Scientist: The target is a putative adenylate kinase from Methanobacteriales: MIILLTGTPGTGKSTISPLLADKLGCQLVDVNHLVEEKHLYTGLDPEKNYKIVDMEALEDELSQIVSNQDDQKGDSSKGCIIIEGHLSHYFPRADLVIVFRTEPKVLGDRLQKRDWKESKVRENLEAEALDICTWEAHQIHGSRVHEVETTKITPEETIDIILDIVNGKKSFPVGEIDFSGYLGC

The starting design is a 70-residue minibinder: QFPYEIELEDPEDRRAFEEFLEYAEEQGVKIDEFLFKQFQNVFKNLLKEGFSPEETKELMKKFVKRYFLQ

Modelled complex:
């Protein structure tokens, strides 16, 4: 079973992912850590040296990790892997994709605590208000995508919702969350 | 034409939204039911904030360029 956890930065996916992995007995893959550890970047601008992720190399690394999980026999749940990161939904192999959603006003409060330029914060809030992460995930994974709103719920409540999705007890299809009222300001 | 219902009543609002949809399609955006609903919601909210139909159309085009193209 392959579960992708994605969403705009600050929506709570990194808080939830280790707890969910423990509850399900899944291997957890942190995409940001993997990219940094394996240096999965395209070429560098000499003056900018900005980290442009090599998406083909990332897909290859994730494919190898999934294949190694299938070959290993051990104490872990067979065939269970969680891949977490705002780029995780670009991996084309998934049984389930969870897009974390947070109201842009609340998300802005969380992101202002980071050492980011105001323009970067604003871009992330616009992207959240425009459903960009959900739209990108839906283009690749279709009906496997569920949206989980984390604005006013605890990590425990979030995990319970996701467990219900995993067990087929609940469904949260795309298109039910509208944050577009944030735009224009 | 799109198979989805346009909920805008004002003829200038409808025309601006239709022109925006044509622009997005020309840029290669595949507009399914999910994206159509989202685009209409954004358009309606910008009109409510006091943007003119033309201003709204131009702002929506900027969002397409920034967030919906490769």
């Amino acid at each position: 079973m392959i579960i992708l956890l994605t969403g705009t930065p600050g929506t709570g996916k990194s808080t939830i992912s280790p707890l969910l992995a423990d509850k399900l007995g899944c291997q957890l893959v942190d995409v940001n850590h993997l990219v940094e550890e394996k240096h999965l970047y395209t070429g560098l601008d000499p003056e900018k040296n900005y980290k442009i992720v090599d998406m083909e190399a990332l897909e290859d690394e994730l494919s190898q990790i999934v294949s190694n999980q299938d070959d290993q026999k051990g104490d872990s749940s067979k065939g269970c892997i969680i891949i977490e990161g705002h780029l995780s939904h670009y991996f084309p192999r998934a049984d389930l994709v969870i897009v974390f959603r947070t109201e842009p006003k609340v998300l802005g409060d969380r992101l202002q605590k980071r050492d980011w330029k105001e323009s970067k914060v604003r871009e992330n809030l616009e992207a959240e208000a425009l459903d960009i992460c959900t739209w990108e995930a839906h283009q690749i994974h279709g009906s496997r995508v569920h949206e989980v709103e984390t604005t006013k719920i605890t990590p425990e409540e979030t995990i319970d919702i996701i467990l219900d999705i995993v067990n087929g007890k609940k469904s949260f299809p795309v298109g039910e969350i509208d944050f577009s009222g944030y735009l224009g300001c | 034409q799109f198979p989805y219902e346009i909920e805008l009543e004002d003829p200038e609002d409808r025309r601006a939204f239709e022109e925006f949809l044509e622009y997005a399609e020309e840029q290669g955006v595949k507009i399914d039911e999910f994206l159509f609903k989202q685009f209409q919601n954004v358009f309606k909210n910008l009109l409510k904030e006091g943007f003119s139909p033309e201003e709204t159309k131009e702002l929506m085009k900027k969002f397409v360029k920034r967030y919906f193209l490769q």

How does it sit?

Colleague: Every structure and binding outcome here is computed, with nothing measured. The binder's second and third helices form the interface. Its Phe34, Leu35 and Phe68 gather around target Trp135, while its Phe63 and Tyr67 cover target Leu130. Polar side chains reach target Glu126, Asp178 and Ser180. Throughout, residues numbered above 70 are the target's.

Scientist: What does F34H do? In helix 2, Phe34 rests against target Asp131, Thr134, Trp135, Val174 and Gly175.

Colleague: It is expected to reduce affinity sharply. No reliable bound arrangement emerges, but the smaller, more polar histidine probably covers this partly hydrophobic patch poorly.

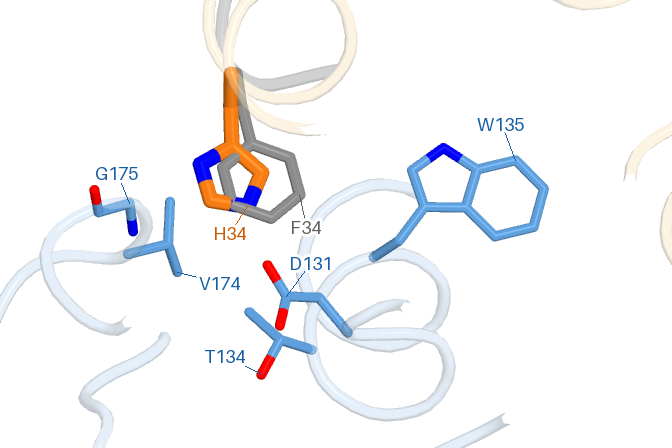
F34H overlaid on the earlier pose near target Thr134, Trp135 and Val174, with the old side chain gray, the new one orange and target residues blue. These views use one predicted model apiece and draw its polar contacts as dashes; the text goes by what most predictions agree on, which may be fewer bonds.

Scientist: And N41G? Asn41, also in helix 2, hydrogen-bonds to target Asp178.

Colleague: Predicted affinity falls, and the binder's placement becomes uncertain. Glycine has no side chain to reach Asp178 and may also loosen the helix.

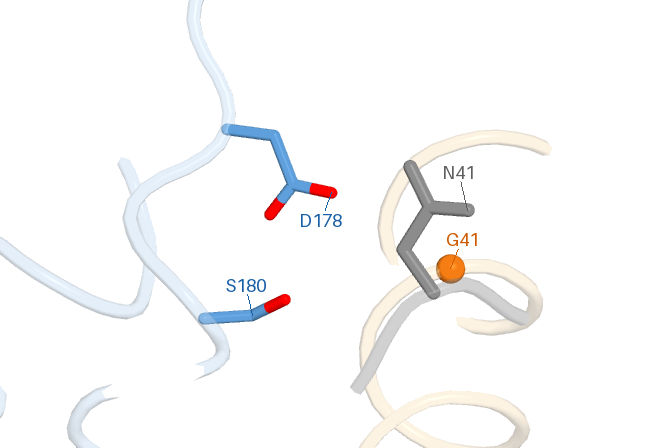
N41G beside target Asp178 and Ser180.

Scientist: In helix 3, Arg66 forms a salt bridge with target Glu126. What about R66H?

Colleague: A large reduction in affinity is expected. There is no dependable pose to inspect, though a short, mostly neutral histidine is unlikely to replace that charge pairing.

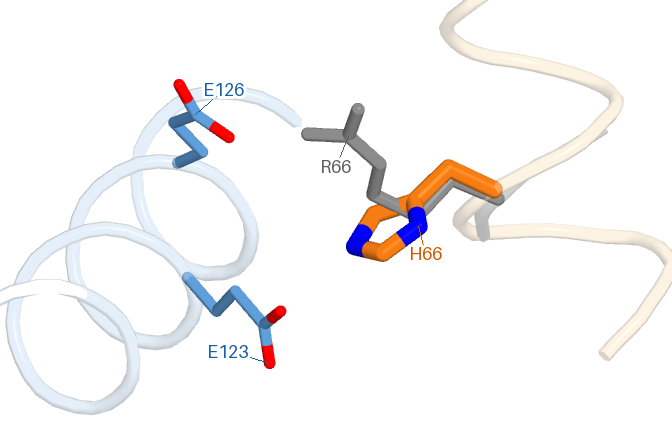
R66H beside target Glu123 and Glu126.

Scientist: What if Asn41, the partner of target Asp178, is changed through N41R?

Colleague: That is expected to enhance affinity, and the variant becomes the working design. Arg41 lies against Asp178, forms a salt bridge with it, and hydrogen-bonds to the backbone of Gly175 and Ile177. Its charge and reach probably suit this target loop. Elsewhere, binder Asp32 gains a hydrogen bond to Gln139, while Phe34 loses contact with Asp131.

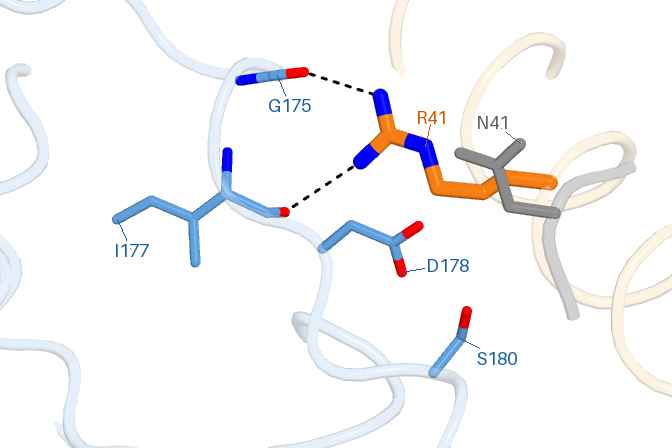
N41R with target Gly175, Ile177, Asp178 and Ser180.

Scientist: Phe34 now touches target Thr134, Trp135, His138, Val174 and Gly175. How does F34I fare?

Colleague: It is expected to reduce affinity, so phenylalanine stays. Isoleucine reaches only His138 and Val174, and the bond from Asp32 to Gln139 disappears. Hydrophobicity alone seems insufficient without the broad ring.

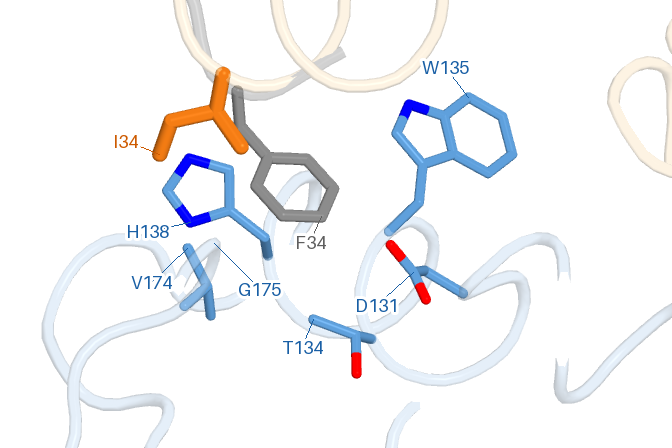
F34I among target Thr134, Trp135, His138, Val174 and Gly175.

Scientist: And Y67R? Tyr67 in helix 3 hydrogen-bonds to target Glu126 and nestles against it, Ala127, Leu130 and Ile132.

Colleague: Expected affinity drops steeply, with no trustworthy placement of the binder. A flexible, charged side chain is probably a poor replacement for a ring over those nonpolar residues, even with glutamates nearby.

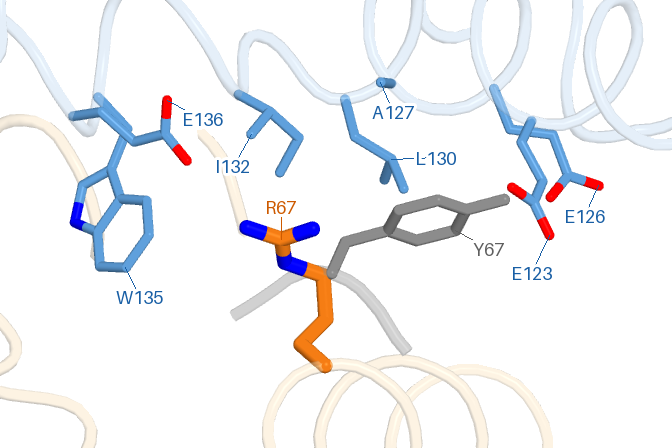
Y67R overlaid on the earlier pose near target Glu126, Ala127, Leu130 and Ile132.

Scientist: Asp32 sits in a binder loop, hydrogen-bonded to target Gln139. What happens with D32P?

Colleague: The prediction is enhanced affinity, so proline is carried forward. Pro32 and Val29 both settle against Trp135, and the backbone of Lys30 hydrogen-bonds to it. Proline may steady the loop in a shape that fits the tryptophan. Meanwhile, Gln38 moves its hydrogen bond from Asp131 to the Ala129 backbone, and Arg41 gives up its bonds to Gly175 and Ile177.

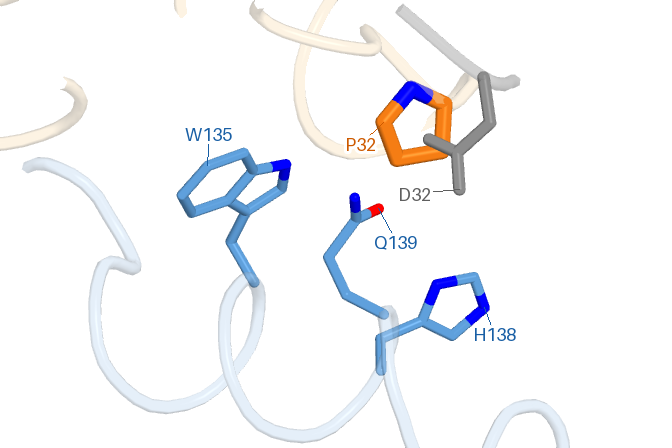
D32P near target Trp135, His138 and Gln139.

Scientist: In this working design, Arg66 forms its salt bridge with target Glu123. What does R66H do here?

Colleague: It is expected to reduce affinity, and arginine remains. His66 hydrogen-bonds to Glu123, but the salt bridge is gone, as is binder Glu49's contact with Cys185. Both histidine variants suggest that this acidic patch prefers a long, positive side chain.

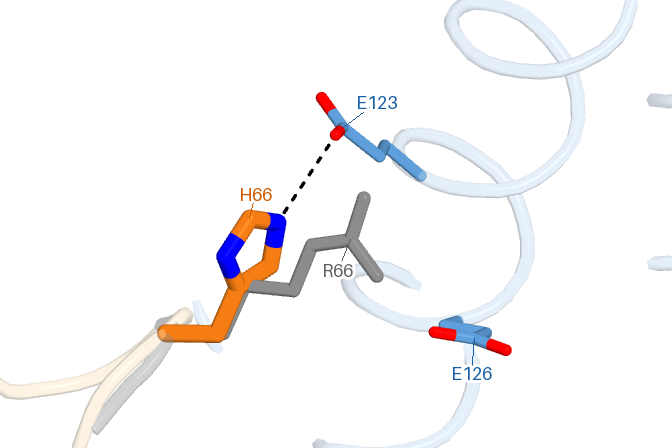
R66H with target Glu123 and Glu126.

Scientist: How about K30L, at the loop residue whose backbone bonds to target Trp135?

Colleague: Predicted affinity is essentially unchanged, and Lys30 stays. Leucine makes the same hydrogen bond, presumably because a backbone contact depends little on the side chain.

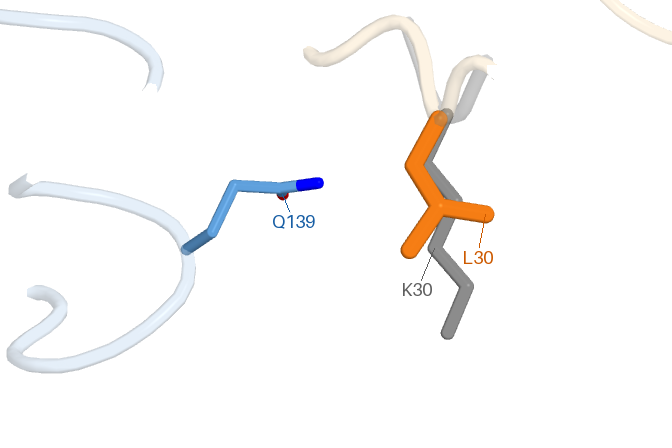
K30L near target Gln139.

Scientist: What about L35I+N45H? In helix 2, Leu35 touches target Trp135, and Asn45 hydrogen-bonds to the Ser180 backbone.

Colleague: Together they are expected to enhance affinity, and both enter the working design. Ile35 still meets Trp135, while His45 lies against Ser180 and Gly181 and hydrogen-bonds to the backbone of Gly181 and Leu183. Lys30 gains contact with Gln139, though Pro32 leaves Trp135 and Glu49 leaves Gly184 and Cys185. Histidine's wider contact may help, but neither substitution appears alone, so the credit cannot be divided.

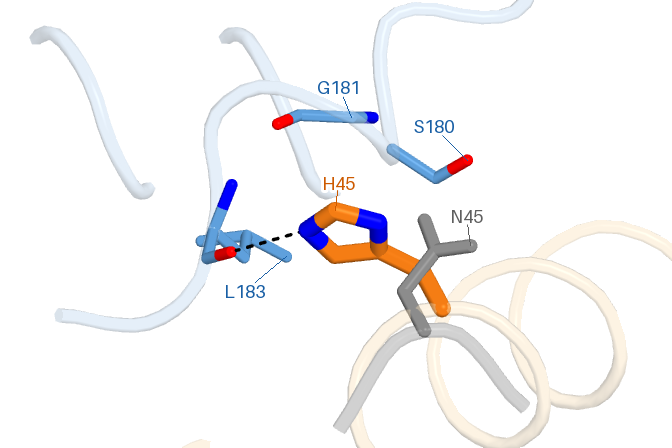
N45H beside target Ser180, Gly181 and Leu183.

Scientist: With Ile35 against target Trp135, what does I35F do?

Colleague: Reduced affinity is expected, so isoleucine is kept. Phe35 touches Leu130 and Asp131 as well as Trp135, and Val42 gains Leu130. However, Phe34 loses Trp135 and Lys30 loses Gln139. The bulkier ring may gain its contacts at its neighbors' expense.

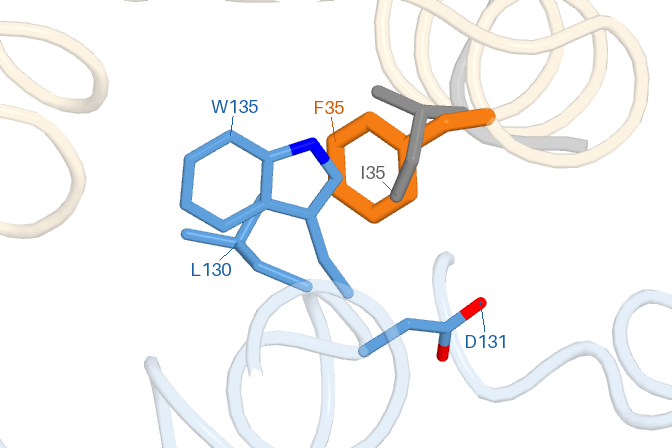
I35F with target Leu130, Asp131 and Trp135.

Scientist: Arg41 currently lies against target Asp178 in a salt bridge. What about the reversal, R41N?

Colleague: Expected affinity holds about level, and the working design keeps arginine. Asn41 touches and hydrogen-bonds to Asp178, while Lys30 loses Gln139. Arginine's earlier advantage may have rested partly on its bonds to the target backbone, which vanished with D32P.

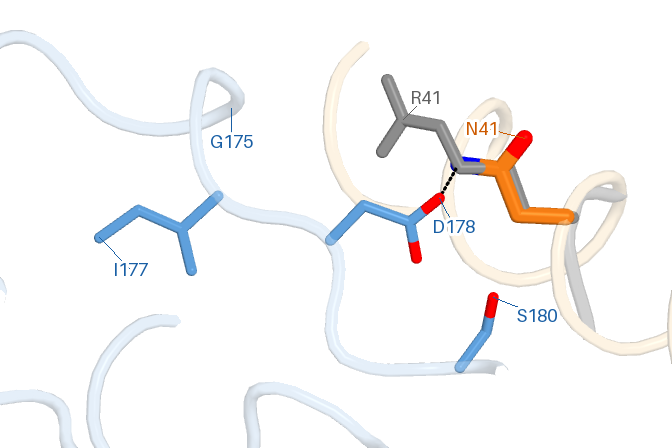
R41N near target Gly175, Ile177, Asp178 and Ser180.

Scientist: And F34Y? Phe34 still contacts target Thr134, Trp135, His138, Val174 and Gly175.

Colleague: The substitution is expected to reduce affinity and is set aside. Tyrosine keeps those partners except Trp135, and Lys30 loses Gln139. Accommodating the hydroxyl may shift the ring away from the tryptophan.

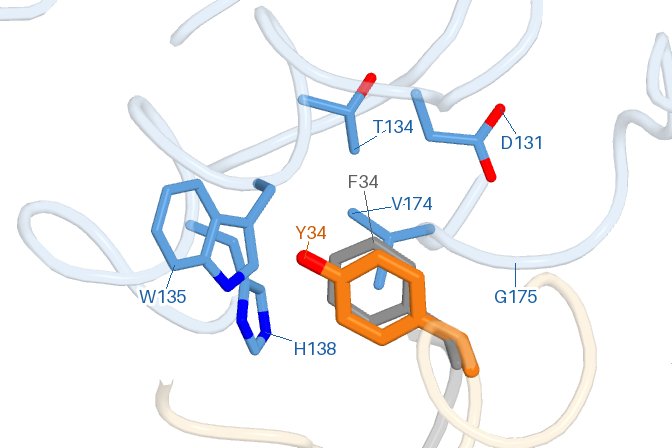
F34Y among target Thr134, Trp135, His138, Val174 and Gly175.

Scientist: What comes of K30P+E49A? Lys30 touches target Gln139 and bonds to Trp135 through its backbone, while Glu49 in helix 2 has no consistent partner.

Colleague: Little change in affinity is predicted, so neither is adopted. Pro30 keeps both interactions and also leans on Trp135, while Ala49 only grazes Gly184. Pro32 regains Trp135, Gln38 bonds to Asp131, and His45 trades its bonds to Gly181 and Leu183 for one to Ser180. The gains and losses may cancel.

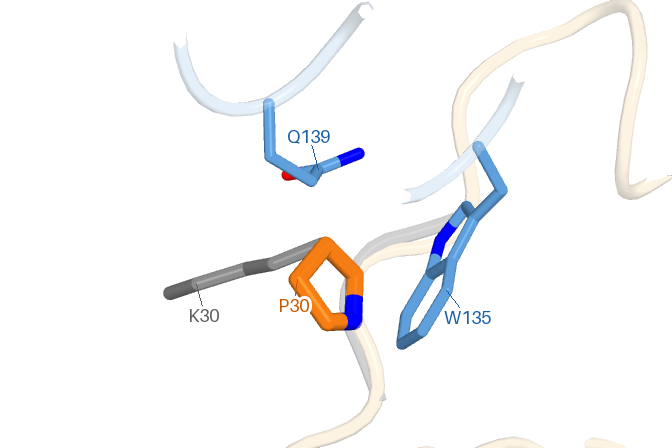
K30P beside target Trp135 and Gln139.

Scientist: Tyr67 lies across target Glu123, Glu126, Ala127, Leu130 and Ile132, hydrogen-bonding to Glu126. How does Y67H fare?

Colleague: Affinity is expected to stay about the same, and tyrosine remains. Histidine preserves all those contacts, and binder Phe63 gains Glu126. Set beside the arginine variant, this suggests that a flat ring able to hydrogen-bond is what matters.

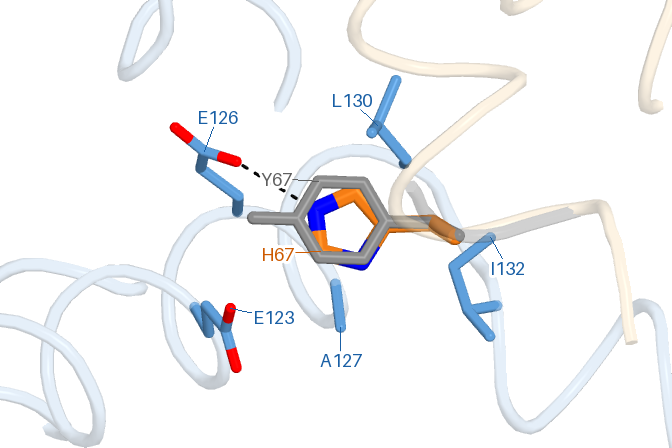
Y67H with target Glu123, Glu126, Ala127, Leu130 and Ile132.

Scientist: Which design comes out best overall?

Colleague: The one carrying D32P+L35I+N41R+N45H, which is expected to enhance affinity greatly over the start: QFPYEIELEDPEDRRAFEEFLEYAEEQGVKIPEFIFKQFQRVFKHLLKEGFSPEETKELMKKFVKRYFLQ

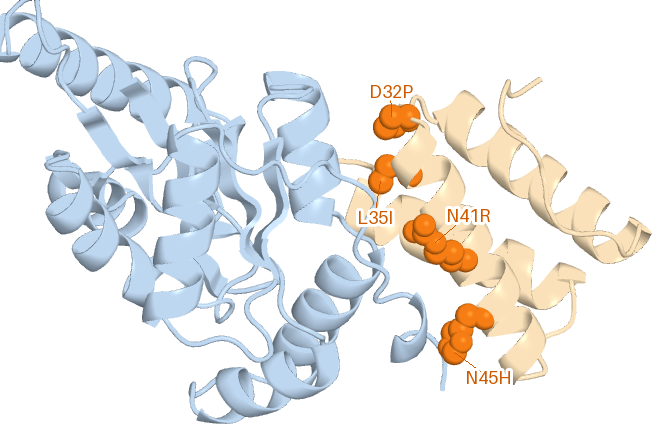
The final complex, with the target pale blue, the binder pale orange and side chains that differ from the start as orange spheres.

Scientist: So what does this target want from a binder?

Colleague: The predictions favor a nonpolar surround for target Trp135, supplied by binder Val29, Phe34, Ile35 and Phe68, with proline at 32 and a backbone hydrogen bond from 30, where the side chain can vary. Over target Leu130, the modelled interface uses Phe63 and a hydrogen-bonding ring at 67, either tyrosine or histidine.

Around that core, they favor arginine at 66 for target Glu123 or Glu126, and a hydrogen-bond donor at 41 for Asp178, with arginine and asparagine comparable in the final setting. Histidine at 45, reaching the target backbone, is favored in company with Ile35. They argue against glycine at 41, histidine at 66, arginine at 67, phenylalanine at 35, and replacing Phe34 with something smaller or more polar.